The target is the pyrroloquinoline quinone biosynthesis peptide chaperone PqqD, from Alphaproteobacteria.

Target sequence: MRPERRRAFVTPASRPRLRRHVRLQFDPVRNAWALLSPERVFWPDEVSLDILRRCDGQATMGEMVSALAAEYDADEREVAADVTAFLQEWTDNLLVTL

Starting minibinder: QEEGERRMNWETFEELIEELERRFPGKTREELEEVLYDVVYELMLTRGPENVDVEAVFDEAVAELEQ

Co-folded model of the target and the binder:
């Protein structure tokens, strides 16, 4: 049971952005993209990177889903489920704001 | 004997930016943030995130900015 009332939930109208002081940073020595925060560093896979690059505070989640589904020639409902789950996880870990 | 060194976190990152602004008033906040990100990243890789303290980050950032 998780009655968290202040949890921000992802919706198609959400405009996700990286939280202040969080950024994607390319490491040319290691040829890898890092998601850097003040406390931790992560190395997202390619799908995660595609989503994170679109988290600019301008695109809605719905727009991201449509763009990614078209880019990958994928089922929009499946893409929506995946994007929602990723964004919700990052929001819950305080890396993305909605 | 115990070091009073604080680990990097959201609050200490903001504190360091403000301190760098005071130390380098001719630099923009964006310039200072770029240096700080680079320093934090490299120290996280070389020491692990649990071992990146505020003083080490500040000292390295100052050294980079004084080049």
């Amino acid at each position: 049971m998780r009655p968290e009332r202040r949890r921000a939930f992802v919706t198609p109208a959400s405009r996700p952005r990286l939280r202040r002081h969080v950024r994607l940073q390319f490491d040319p020595v290691r040829n890898a993209w890092a998601l850097l925060s003040p406390e931790r560093v992560f190395w997202p896979d390619e799908v995660s990177l595609d989503i994170l690059r679109r988290c600019d505070g301008q695109a809605t989640m719905g727009e991201m889903v449509s763009a990614l589904a078209a880019e990958y020639d994928a089922d929009e409902r499946e893409v929506a489920a995946d994007v929602t789950a990723f964004l919700q996880e990052w929001t819950d870990n305080l890396l993305v704001t909605l | 004997q115990e070091e009073g060194e604080r680990r990097m976190n959201w609050e200490t990152f903001e504190e360091l930016i403000e301190e760098l602004e005071r130390r380098f008033p001719g630099k923009t906040r964006e310039e200072l943030e770029e240096v700080l990100y680079d320093v934090v990243y490299e120290l996280m890789l070389t020491r692990g995130p649990e071992n990146v303290d505020v003083e080490a980050v500040f000292d390295e950032a100052v050294a980079e900015l004084e080049q």

All structures and changes in binding described here are computed predictions, not measurements.

## Mutant 1: E14→L/E33→F/E34→L/D38→G

On the binder's first helix, E14 forms a salt bridge with target R20 and a hydrogen bond with H21. On its second, E33 grazes target H21, E34 pairs with R23, and D38 hydrogen-bonds to Q25. Replacing all four is predicted to impair binding severely. No reliable pose emerges, plausibly because so many acids are removed opposite a basic patch. The starting design remains the parent sequence, which changes only when a mutant improves on it.

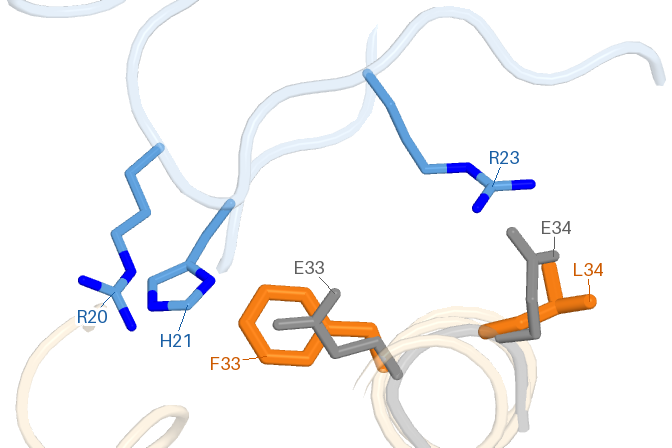
E34→L/E33→F laid onto the parent's pose near target R20, H21 and R23, with old side chains gray, new ones orange and target residues blue. Here and below, any dashes link polar atoms that lie close in one sampled model; a bond that most other predictions lack is treated as absent in the text.

## Mutant 2: E14→Y

Tyrosine replaces the acid that engages target R20 and H21. Next to the parent sequence, this mutant is predicted to bind far worse. Its placement is uncertain, but lost charge and added bulk may both contribute.

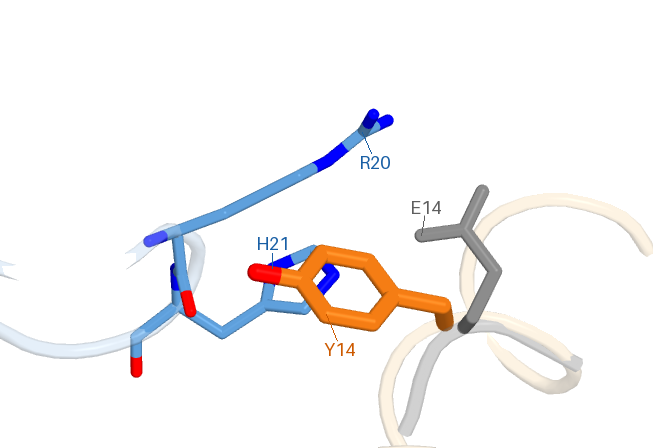
E14→Y laid onto the parent's pose near target R20 and H21.

## Mutant 3: N9→S/E34→D

Binder loop residue N9 rests against target E39, while E34 pairs with target R23. The mutant's modelled grip is much looser than before. Both contacts survive, and binder E33 gains a salt bridge to R20, but binder Y37, D38 and Y41 lose target L36, Q25 and A34, respectively. Those losses may explain the decline, which cannot be assigned to either replacement.

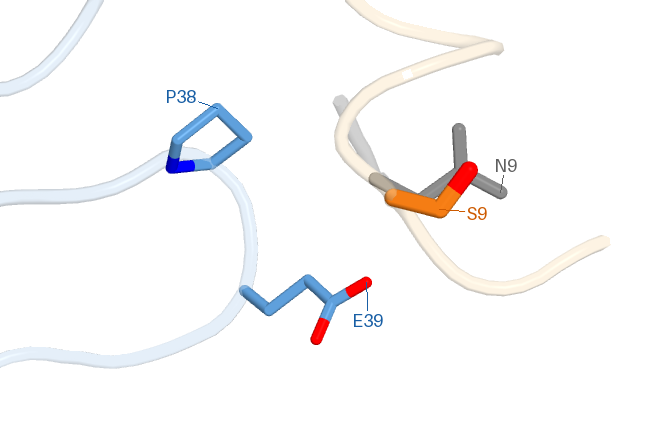
N9→S beside target P38 and E39.

## Mutant 4: E14→Q/E42→W

Binder E14 holds target R20 and H21, whereas E42, on the second helix, only brushes R30. The pair of replacements is expected to be detrimental to binding. Q14 merely grazes H21, and W42 finds no steady partner. The missing salt bridge is a plausible cause.

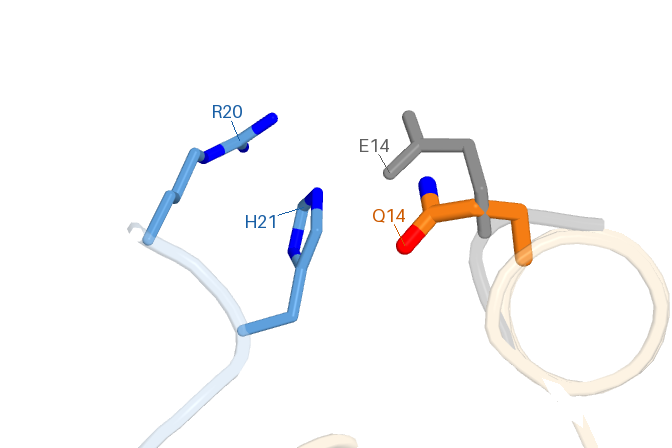
E14→Q beside target R20 and H21.

## Mutant 5: E14→A

The binder is altered by trimming the side chain that reaches target R20 and H21. Its predicted grip is thereby loosened. A14 keeps only a faint contact with H21. Since alanine adds no bulk, the glutamate's polar interactions appear valuable in themselves.

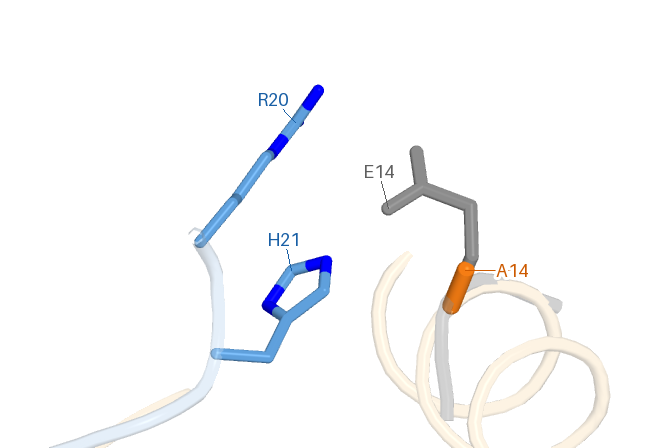
E14→A beside target R20 and H21.

## Mutant 6: M44→K

M44, on the binder's second helix, lies against target E39, R40 and V41. Lysine here is predicted to impair binding greatly. No dependable pose results, perhaps because a positive charge sits poorly beside R40 and the nonpolar V41.

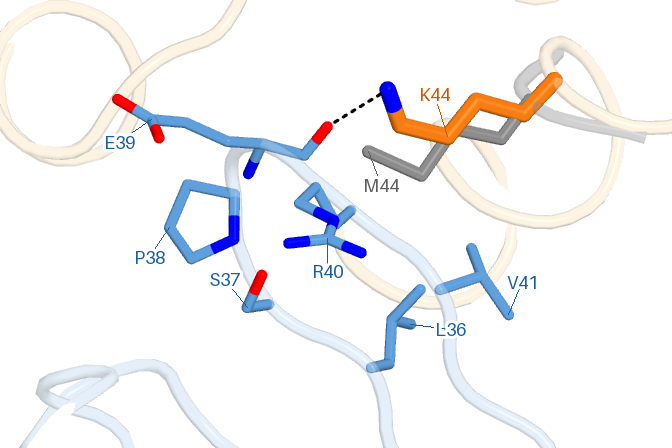
M44→K beside target L36 through V41.

## Mutant 7: N9→D

Binder N9 leans on target E39. Compared with the parent sequence, the aspartate mutant is expected to bind worse. D9 keeps the contact but brings two negative charges together, which suggests repulsion.

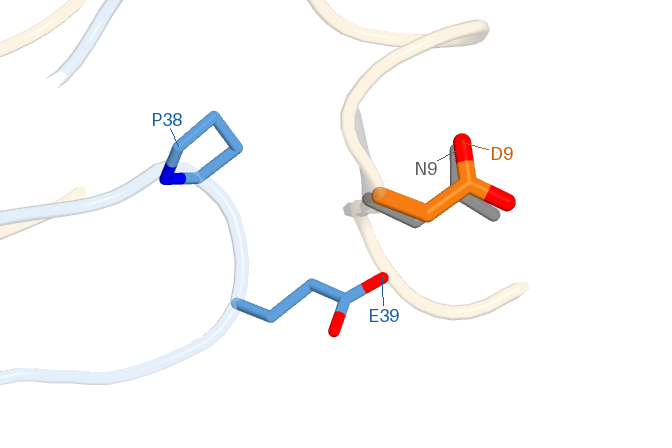
N9→D beside target P38 and E39.

## Mutant 8: V40→Q

V40, on the binder's second helix, skims target L36 and S37. The mutant's computed grip is looser than before. Q40 touches target P38 and hydrogen-bonds to its backbone, so the contacts alone do not explain the decline. Stripping water from the amide may cost more than the bond returns.

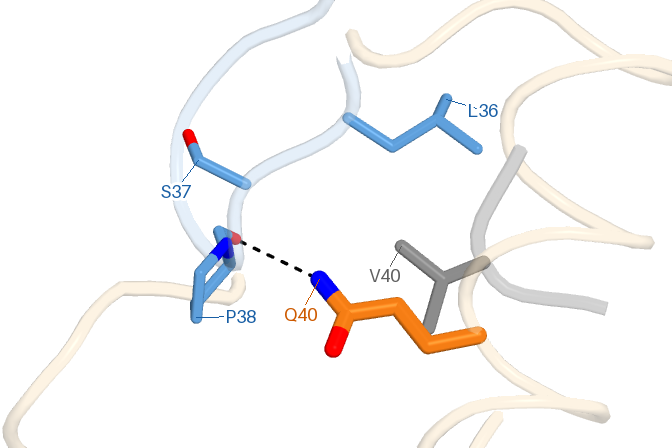
V40→Q beside target L36, S37 and P38.

## Mutant 9: F13→S

F13, on the binder's first helix, covers target H21 and P38. Serine is predicted to be detrimental to binding. The pose shifts and S13 hydrogen-bonds to target E39, while binder N9 loses E39 and W10 loses V22 and S37. The new bonds, and added packing by binder V40 and Y41, apparently cannot make up for the ring.

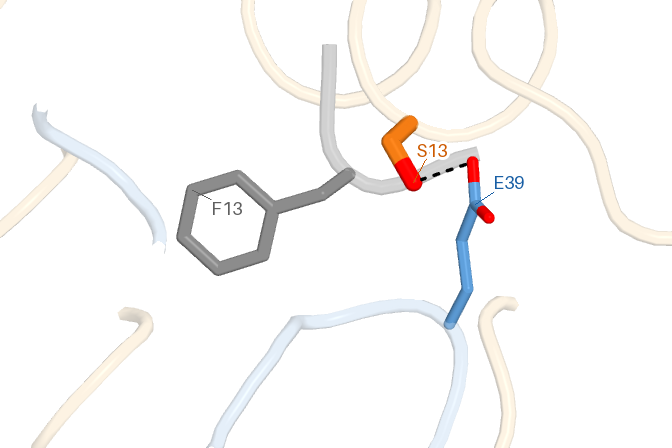
F13→S near target E39, with the old binder laid onto the new pose.

## Mutant 10: E34→K/V40→I

The binder is altered at E34, the partner of target R23, and at V40, which skims target L36 and S37. Its predicted grip loosens. K34 has no stable contact, and I40 hardly reaches L36. Charge reversal opposite R23 is the likelier cause, though it is not tested alone.

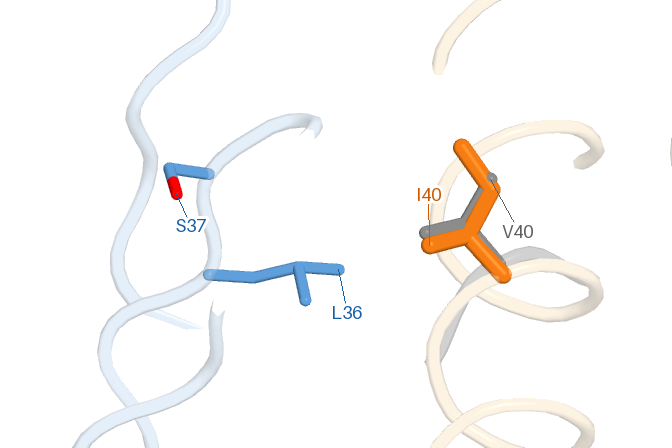
V40→I beside target L36 and S37.

## Mutant 11: Y37→L

Y37, on the binder's second helix, touches target H21, R23 and L36 and hydrogen-bonds to the H21 backbone. Leucine is predicted to improve binding, and this mutant becomes the parent sequence.

L37 retains H21 and R23 as the pose shifts. Binder W10 loses target S37 but gains a backbone hydrogen bond to E39, and binder E33 takes over R20 and H21 from E14. The smaller side chain may let the helices settle more favorably.

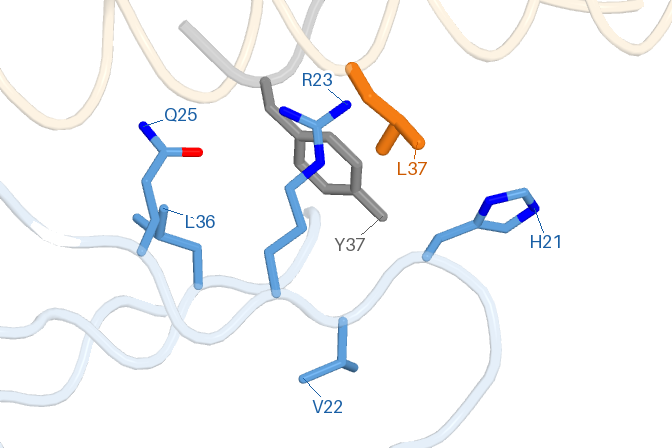
Y37→L among target H21, V22, R23, Q25 and L36.

## Mutant 12: M8→I/W10→Y/E11→M/F13→Y

Binder loop residue M8 grazes target P38 and E39. On the first helix, W10 spans target R19, H21, V22, P38 and E39, E11 has no steady partner, and F13 covers H21 and P38. Next to the parent sequence, this mutant is predicted to bind far worse. It cannot be placed reliably. New hydroxyls at two packing positions may be responsible, but the four effects are inseparable.

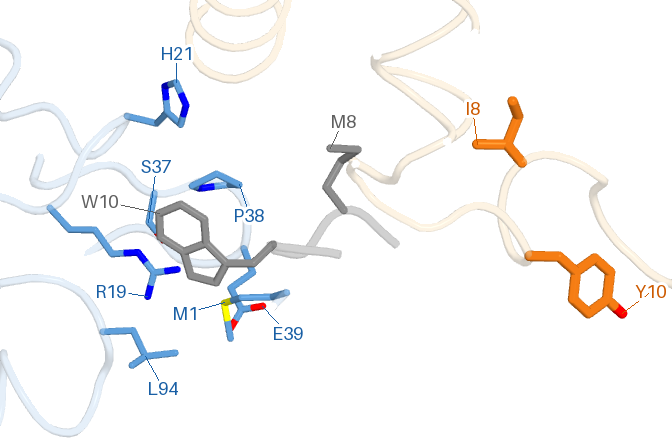
W10→Y/M8→I laid onto the parent's pose near target R19, H21, P38 and E39.

## Mutant 13: M8→P/F13→H

Binder M8 lightly touches target P38 and E39, and F13 sits against H21 and P38. The mutant's modelled grip is much looser than before. No convincing pose is found. Proline may constrain the loop, and histidine may be too polar to stand in for phenylalanine.

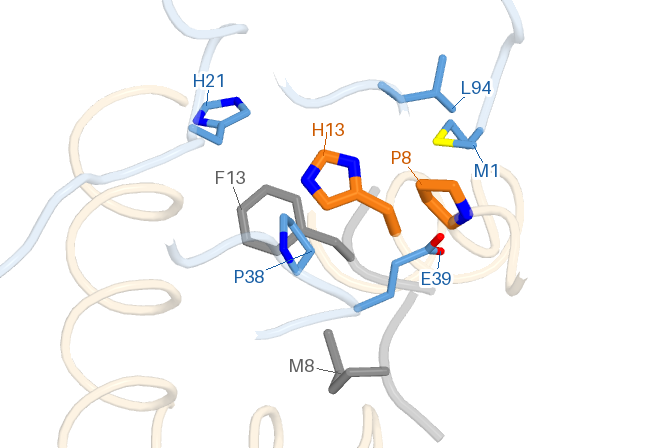
M8→P/F13→H laid onto the parent's pose near target H21, P38 and E39.

## Mutant 14: W10→F

Binder W10 lies across target R19, H21, V22, P38 and E39. Phenylalanine is expected to be about neutral for binding, so the parent sequence stands. F10 still packs against all but H21, suggesting that a single ring suffices. Elsewhere, gains and losses may cancel: binder E14 regains target R20 and H21, L37 trades H21 for L36, and E33 and E34 lose their salt bridges.

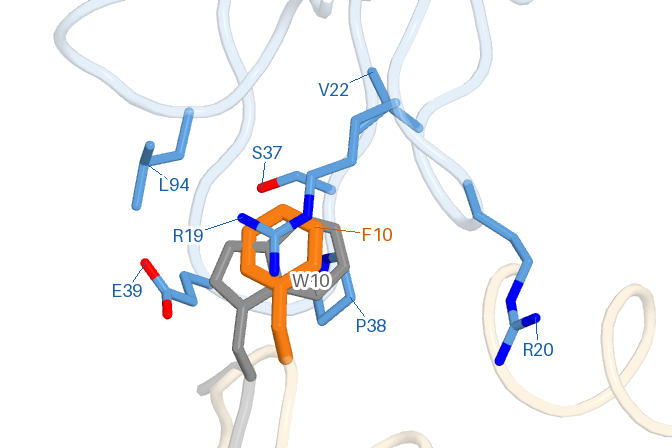
W10→F among target R19, V22, P38 and E39.

## Mutant 15: Y41→F/M44→F

In the parent's pose, Y41 on the second helix hydrogen-bonds to the target's H21 backbone and touches R23, L36 and S37. Binder M44 meets target P38, E39 and V41. With both replaced, the binder's predicted grip tightens, and the pair is carried forward.

F41 keeps the packing without the hydrogen bond, F44 rests on P38 and E39, and binder W10 loses its backbone bond to E39. Nonpolar rings seem to suit this surface, although neither replacement can be credited alone.

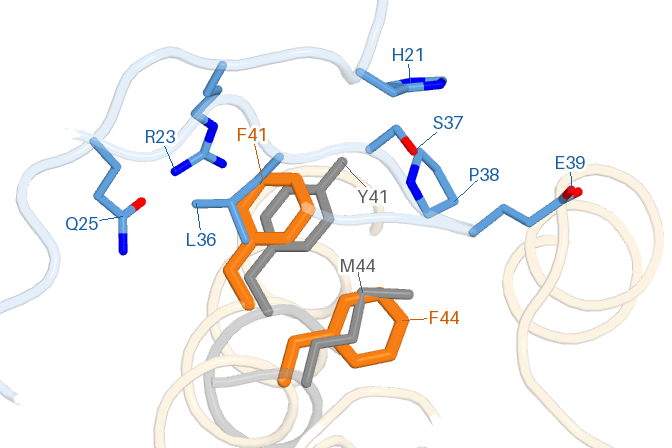
Y41→F/M44→F near target H21, R23 and L36 through E39.

## Mutant 16: W10→F/T12→A/L37→H/D38→N

Binder W10 now spans target R19, H21, V22 and S37 through E39, while T12, on the same helix, has no steady contact. Binder L37 touches target H21, and D38 forms a salt bridge with R23. Together the replacements are predicted to improve binding, and all four enter the parent sequence.

F10 keeps every neighbor but H21, and A12 remains unengaged. H37 lies against target H21 and R23, and N38 hydrogen-bonds to R23 and Q25. Binder E14 reclaims R20 from E33 and bonds to H21 again, while F41 loses R23 and S37. A better polar fit around R23 may underlie the gain, as W10→F alone appears neutral in an earlier parent.

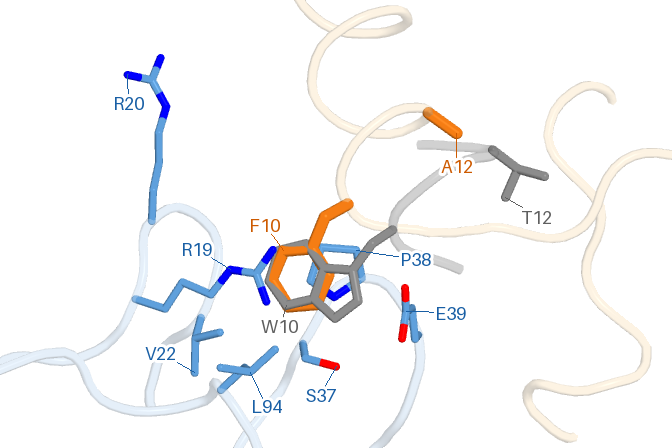
W10→F/T12→A near target R19, V22 and S37 through E39.

## Mutant 17: E34→D

Binder E34 forms a salt bridge with target R23. The mutant is expected to bind about as well as the parent sequence, which is retained. D34 keeps the bridge, so the shorter acid seems adequate. This casts suspicion on N9→S in mutant 3, though that parent differs.

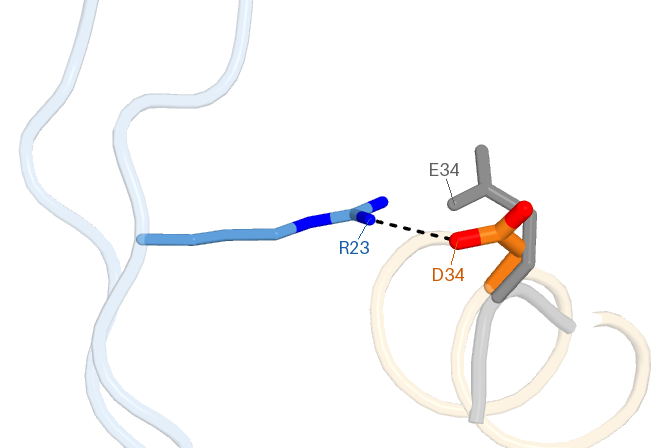
E34→D beside target R23.

## What the predictions favor

The best design is mutant 16, which differs from the start by W10→F/T12→A/Y37→H/D38→N/Y41→F/M44→F. It is predicted to bind far better than the starting design, with a confidently modelled interface.

Final sequence: QEEGERRMNFEAFEELIEELERRFPGKTREELEEVLHNVVFELFLTRGPENVDVEAVFDEAVAELEQ

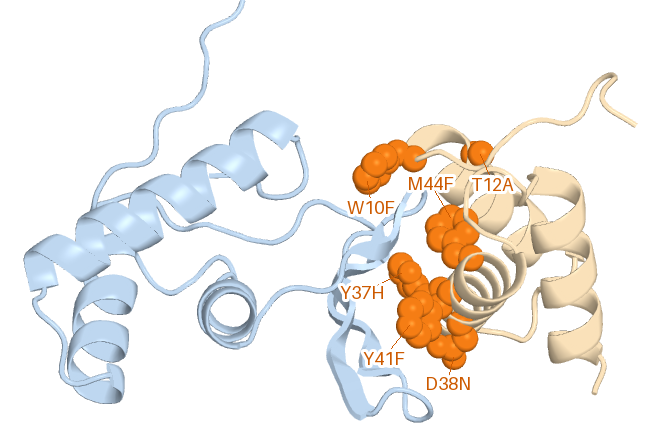
The final complex, with the target pale blue, the binder pale orange and side chains that differ from the start as orange spheres.

The predictions favor nonpolar rings on both binder helices. F10 (or tryptophan) and F13 cover the target loops around R19–V22 and P38–E39. F41 lies on the strand surface formed by target Q25, D27, A34, L36 and V41, and shares target W43 with binder L45. F44 covers target L36 and P38–R40.

Beside this packing, they favor acids facing the target's arginines: glutamate at binder position 14 for R20, and either acid at 34 for R23. Position 37 does well with leucine, or with histidine alongside N38, which links target R23 and Q25. Asparagine is the best residue tried at binder position 9.

They disfavor removing the acid at 14, placing an acid at 9 beside target E39, and putting serine at 13, glutamine at 40 or lysine at 44. An added hydrogen bond is a poor guide here: mutants 8 and 9 gain such bonds yet are predicted to bind worse, while mutant 15 gives them up and is predicted to bind better.